The surface this binder covers is a patch of strands bordered by loops, on an SRCR domain-containing protein from Thermoleophilia. It offers aromatic rings, an exposed isoleucine and several positive charges. The structures and binding effects we discuss are plausible, but all are predictions, not measurements.

The target sequence: MPRKVTTLALLGALALAAPAAAPAADTGAGPEAIASKSCSLAGKTRSLGPTYTTSLSVRNTSCRSGRRLVRGWNACRRANGGADGRCRSRVLGYRCSESRSNVIRTQFDARVSCRKGSRRINHRYTQFT

The starting design, a 63-residue minibinder: MTELDRDFKEALRIFFERNGLADLAPQGATPANAARLTPEQQEELRIIERTRDRLREAERRAA

In silico complex, binder last:
């Protein structure tokens, strides 16, 4: 007569023990609520290098640090091929990835994504060559 | 004259010189001059002009 030991009673009573775990997962979003911050570029041309920085955003760091990275990136690029040059090293400890578009003989546009731990610096620029 | 105006004028000068149209650089991208361009050259000129307009707008927003 073992059919009576189906243990149905155990499943129904203990299923209530887990409701508290789900809400806690969302409360950890506080640091993520600090989205990327857009930075002012007033007076940006010569102060950030001989290029036109068209956008700068930062996460978990300051716009001052972002502007320092842009200057360092532009210096590294010029040291490695002039106006067309590419930086292949870290800059201020950031590892960066650059993609270029609208590449013609006189200019190109670029997008740069940089990371250092949880810090993010993203910028775009136009370079006349 | 702004740095951007200077860079744009230089970009136009280089564009016309490299395309064998250096005598047109002072006149710029008039409709008559544009008619002498290949489709590829016309696209390059559009990129130069759109870039100027985009950067001018960015400078206005930053002011």
């Amino acid at each position: 007569m073992p059919r009576k030991v189906t243990t149905l009673a155990l499943l129904g009573a203990l299923a209530l023990a887990a409701p508290a775990a789900a809400p806690a997962a969302d409360t950890g979003a506080g640091p993520e609520a600090i989205a990327s911050k857009s930075c002012s570029l007033a007076g940006k041309t010569r102060s950030l290098g001989p290029t036109y920085t068209t956008s700068l955003s930062v996460r978990n760091t300051s716009c001052r640090s972002g502007r320092r990275l842009v200057r360092g990136w532009n210096a590294c690029r010029r040291a490695n091929g002039g106006a067309d040059g590419r930086c292949r090293s870290r800059v201020l400890g950031y590892r960066c990835s650059e993609s270029r578009s609208n590449v013609i003989r006189t200019q190109f546009d670029a997008r740069v994504s940089c990371r250092k731990g949880s810090r993010r610096i993203n910028h775009r620029y136009t370079q006349f060559t | 004259m702004t740095e951007l105006d200077r860079d744009f004028k230089e970009a136009l000068r280089i564009f016309f010189e490299r395309n064998g149209l250096a005598d047109l650089a002072p006149q710029g991208a008039t409709p008559a001059n544009a008619a002498r361009l290949t489709p590829e050259q016309q696209e390059e000129l559009r990129i130069i002009e759109r870039t100027r307009d985009r950067l001018r707008e960015a400078e206005r927003r930053a002011a």

The binder's helices 1 and 4 lie across the target's Tyr52 and Phe128 and reach two loops, one carrying Arg46, the other Ile104 to Thr106. Each variant is made from the best design so far, the parent sequence.

## Variant 1: I14R+E17A

Computed against the parent sequence, I14R+E17A is roughly flat for binding. The binder's Ile14 rests on the target's Thr106. In a different pose, Arg14 lies against Asn102 and Ile104 and hydrogen-bonds to the Asn102 backbone, perhaps an even trade. Position 17 makes no lasting contact either way. We keep the parent.

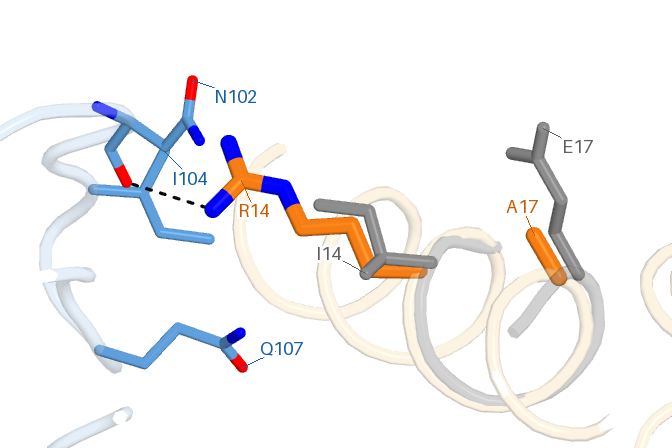
I14R+E17A near the target's Asn102, Ile104 and Gln107, with the old binder overlaid on the new pose: old side chains gray, new ones orange, target residues blue. The close-ups each come from a single predicted structure, whose polar contacts are dashed; some don't hold up in repeat predictions, and the text doesn't count them.

## Variant 2: I47Y

For I47Y, predicted binding shows a large loss. The binder's Ile47 packs against the target's Ile104, a natural pairing of aliphatic side chains. With tyrosine, no reliable pose emerges, so we can only suspect that the ring fits poorly. Isoleucine stays.

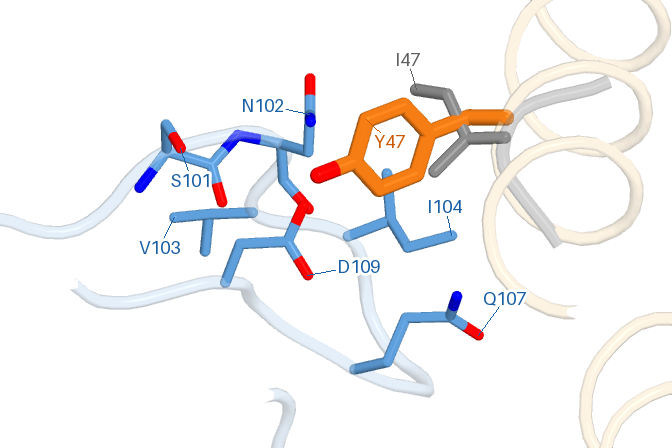
I47Y overlaid on the parent's pose, near the target's Asn102, Ile104 and Gln107.

## Variant 3: A11P+F15K

Relative to the parent sequence, A11P+F15K is predicted to bind worse. Pro11 keeps alanine's contacts with the target's Thr106 and Phe128, and Lys15 leans on Thr106, which Phe15 only grazes. But the binder's Ile14 loses Thr106. Proline may distort helix 1, though we cannot separate the two mutations. Neither is kept.

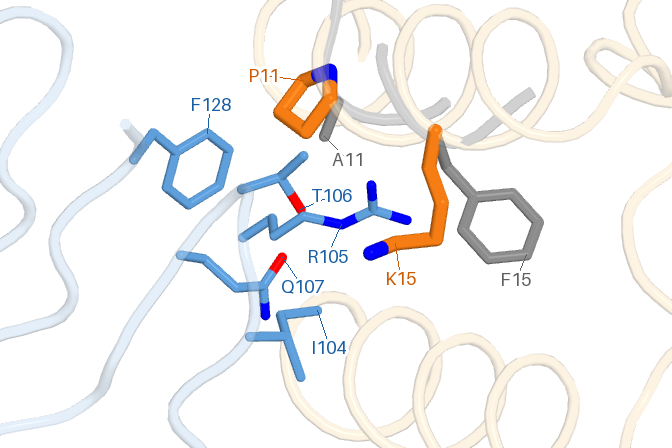
A11P+F15K near the target's Thr106 and Phe128.

## Variant 4: L55W

We try L55W, and modelled binding drops sharply. The binder's Leu55 nestles among the target's Tyr52, Thr126 and Phe128. Tryptophan keeps Tyr52 but exchanges the other two for Thr53 and Thr54, suggesting that it is too large for leucine's place. Leucine stays.

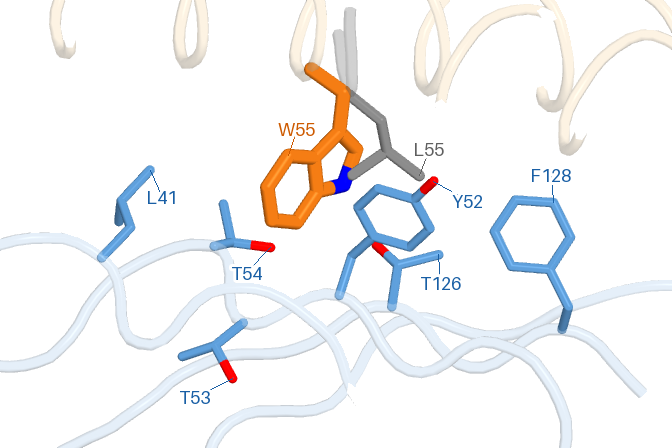
L55W among the target's Tyr52, Thr53, Thr54, Thr126 and Phe128.

## Variant 5: D7L

Within the binder, D7L decreases predicted affinity. Asp7 lies against the target's Phe128 and hydrogen-bonds to Tyr52. Leucine touches both, and Pro50 too, but its side chain has no charge and cannot hydrogen-bond. The extra hydrophobic contact apparently does not replace a carboxylate, and we keep aspartate.

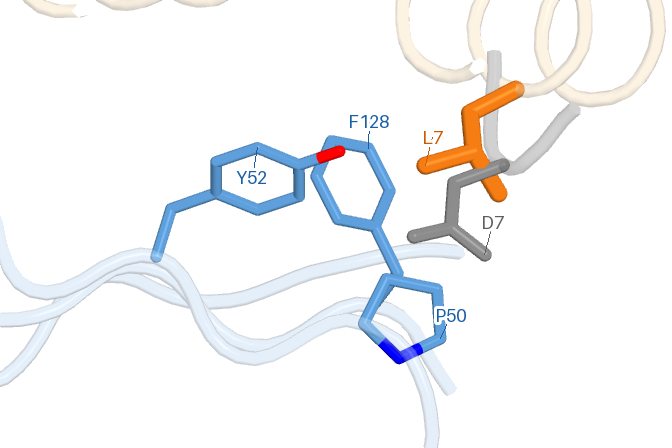
D7L beside the target's Pro50, Tyr52 and Phe128.

## Variant 6: R18D+R54Y

The predicted binding outlook for R18D+R54Y is strongly negative. In the parent, Arg18 sits by the target's like-charged Arg105, while Arg54 forms a salt bridge with Asp109 and a hydrogen bond with Thr126. Now the pose shifts: Asp18 pairs with Arg90, and Tyr54 meets Ala75. Losing the Asp109 bridge may matter, but either mutation could be responsible. Both are dropped.

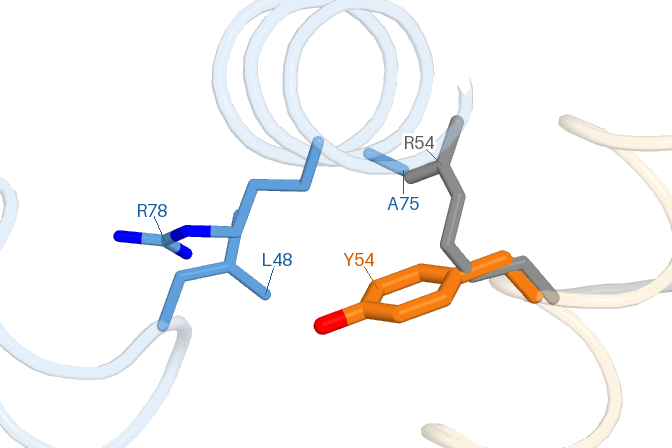
R54Y near the target's Leu48, Ala75 and Arg78, with the old binder overlaid on the new pose.

## Variant 7: E44L+L55S

E44L+L55S computes as strongly negative for binding. The parent's Glu44 touches the target's Ile104, and Leu55 contacts Tyr52, Thr126 and Phe128. Serine would remove much of that hydrophobic packing, but with two mutations and no trustworthy pose, this explanation is tentative. The parent stands.

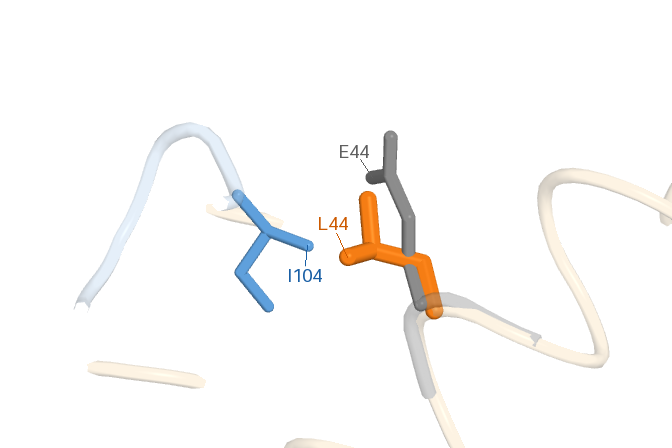
E44L beside the target's Ile104, overlaid on the parent's pose.

## Variant 8: L4Y+D7L

With L4Y+D7L, the predicted result is a large loss. The binder's Leu4 packs against the target's Tyr52 and Phe128, with a backbone hydrogen bond to Tyr52. Tyr4 keeps only the Tyr52 packing and adds a hydrogen bond to Lys44, while Leu7 again forfeits aspartate's hydrogen bond. D7L alone costs less, so tyrosine probably adds to the damage. We keep neither.

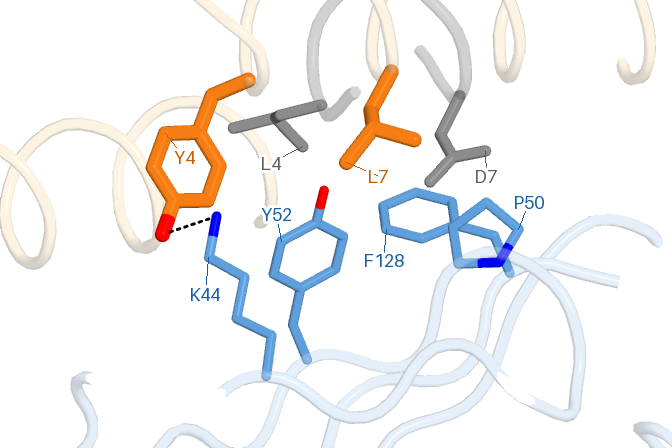
L4Y+D7L near the target's Lys44, Pro50, Tyr52 and Phe128.

## Variant 9: R50E

R50E is predicted to bind better than the parent sequence. Neither side chain at this helix 4 position holds a contact with the target. Elsewhere, the binder's Glu3 gains a salt bridge to Lys44 and Asp7 reaches Pro50, but both changes also appear in variants that fare worse, so they do not explain the result. Reversing the charge may simply suit a positively charged target. R50E becomes the parent sequence.

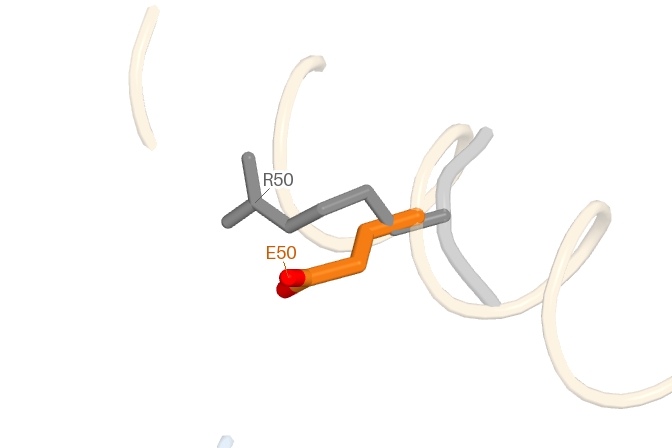
R50E, with no target residue near enough to draw.

## Variant 10: E3P

Next we try E3P, and modelled binding drops. The binder's Glu3 forms salt bridges with the target's Lys44 and Arg46. Proline loses both, while backbone hydrogen bonds to Tyr52 appear at binder positions 3 and 4. The bridges may be worth more than their replacements in this particular parent. Glu3 stays.

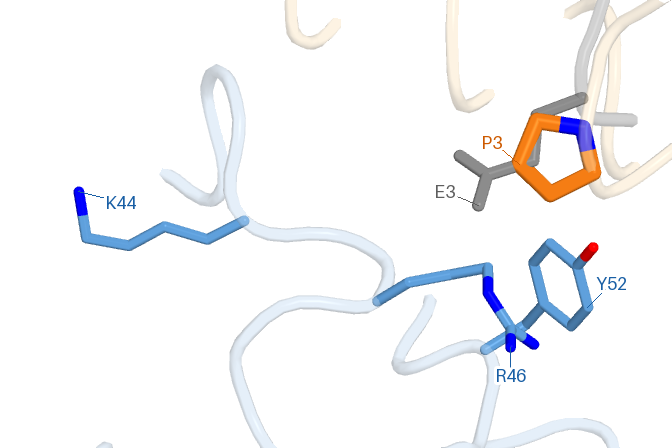
E3P near the target's Lys44, Arg46 and Tyr52.

## Variant 11: I47Q

The I47Q mutation greatly decreases predicted affinity. In this parent, Ile47 packs against the target's Asn102 and Ile104; glutamine keeps only Ile104, and the binder's Glu3 loses Lys44. Taken with the tyrosine result, this suggests that the site prefers a compact, fully nonpolar side chain. We retain isoleucine.

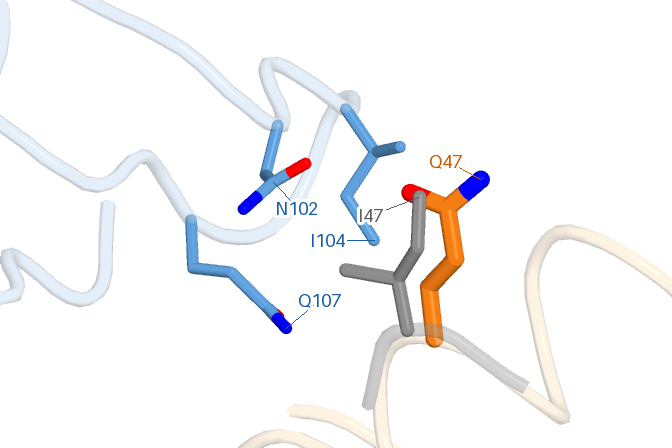
I47Q beside the target's Asn102, Ile104 and Gln107.

## Variant 12: D7Y

For D7Y, the predicted outlook is strongly negative. The parent's Asp7 now has a salt bridge to the target's Arg46, besides its Tyr52 hydrogen bond and its packing on Pro50, Tyr52 and Phe128. Tyrosine retains only the packing against Tyr52. As with leucine, a larger, uncharged side chain seems a poor substitute, so aspartate remains.

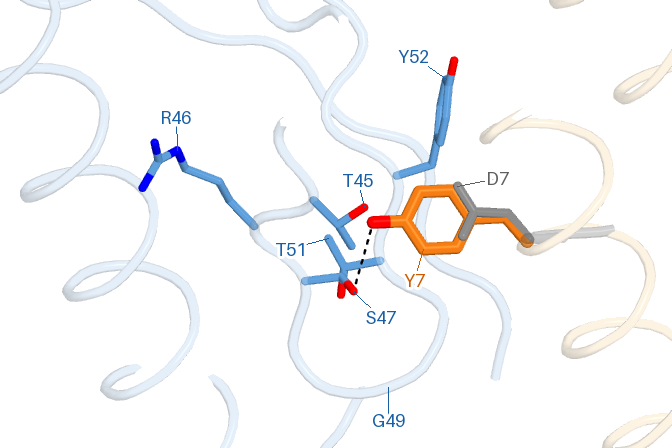
D7Y near the target's Arg46 and Tyr52, with the old binder overlaid on the new pose.

## Variant 13: R18F+D23E

Computed against the parent sequence, R18F+D23E is positive for binding. Phe18 still lies against the target's Arg105, although the binder's hydrogen bonds to that residue from positions 18 and 19 disappear. An aromatic ring can be a better neighbor for arginine than another positive charge. Position 23, in helix 2, has no lasting target contact before or after, yet we cannot exclude a contribution from it. Both mutations join R50E in the parent sequence.

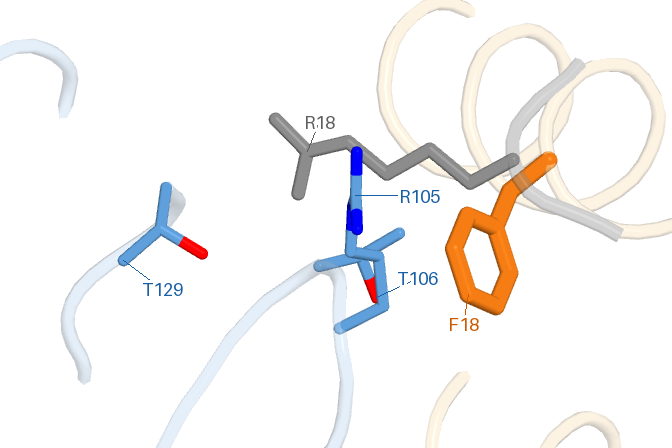
R18F near the target's Arg105, Thr106 and Thr129.

## Variant 14: E3P

We examine E3P on the new parent, and the predicted result is approximate parity. Proline again removes the salt bridges to the target's Lys44 and Arg46, this time staying in touch with Lys44. Their value evidently depends on the rest of the binder, for reasons the contacts do not reveal. The parent keeps Glu3.

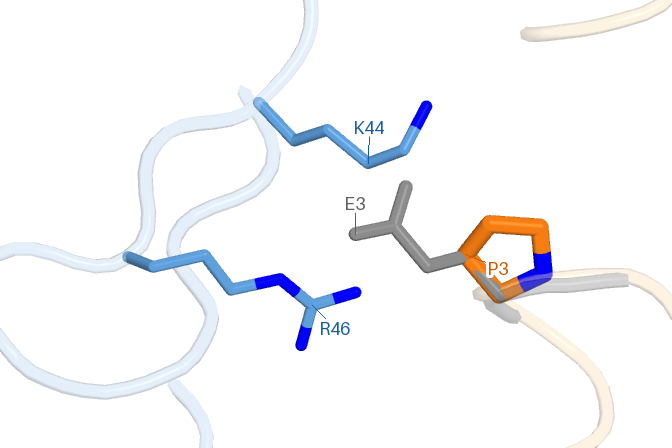
E3P beside the target's Lys44 and Arg46.

## Variant 15: E3P+D7N

Relative to the parent sequence, E3P+D7N is expected to bind far worse. Asn7 preserves the hydrogen bond to the target's Tyr52, but neither it nor Pro3 can form a salt bridge with Arg46. Since E3P alone is about neutral here, the loss points to D7N, at least alongside proline. Position 7 seems to need its charge as well as its hydrogen bond. We discard the pair.

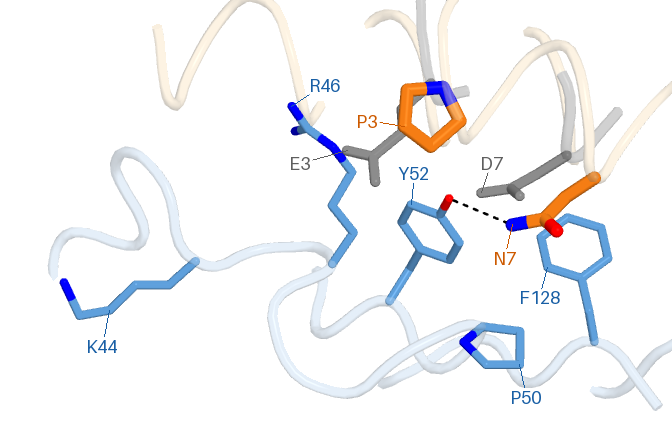
E3P+D7N near the target's Lys44, Arg46, Pro50, Tyr52 and Phe128.

## Variant 16: I47K+I48V

We try I47K+I48V, and modelled binding falls steeply. Both of the parent's isoleucines press against the target's Ile104. Lys47 keeps that contact but loses Asn102, and the shorter Val48 only brushes Ile104, Thr106 and Gln107. Either could weaken this hydrophobic cluster, and neither is kept.

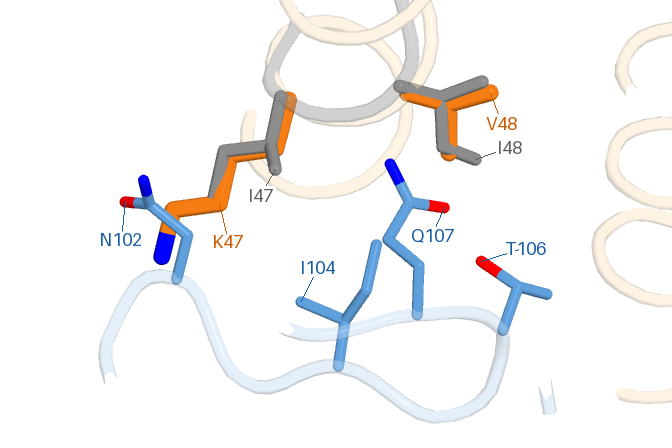
I47K+I48V near the target's Asn102, Ile104, Thr106 and Gln107.

## What this target wants

The best design carries R18F+D23E+R50E. It is predicted to bind better than the starting design, with a confidently modelled interface.

Its sequence: MTELDRDFKEALRIFFEFNGLAELAPQGATPANAARLTPEQQEELRIIEETRDRLREAERRAA

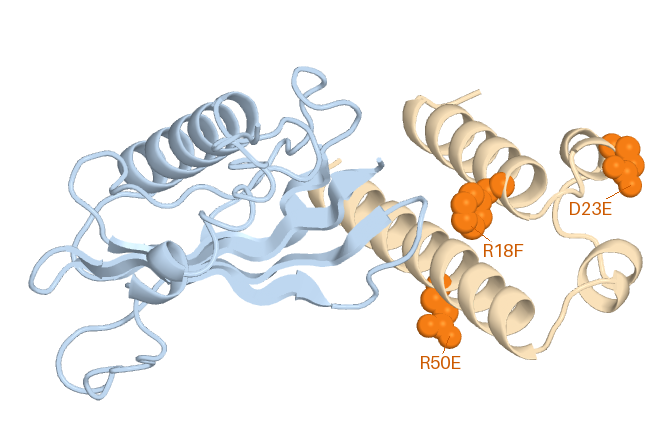
The final complex, with the target pale blue, the binder pale orange and the side chains that differ from the start as orange spheres.

The predictions favor aliphatic side chains at two places: the binder's Leu55 among the target's Tyr52, Thr126 and Phe128, and Ile47 with Ile48 against Ile104. They also favor a small acid at binder position 7, reaching Tyr52 and Arg46. Leu4 on Tyr52, Ala11 on Phe128 and Arg54 paired with Asp109 look worth preserving, although each is changed only in combination. Glu3 matters less consistently.

Around these contacts, the predictions favor less positive charge on the binder: glutamate at 50 and, together with Glu23, phenylalanine at 18 beside the target's Arg105. They argue against bulky rings at 7, 47 and 55, polar replacements at 47, and removing the negative charge at 7.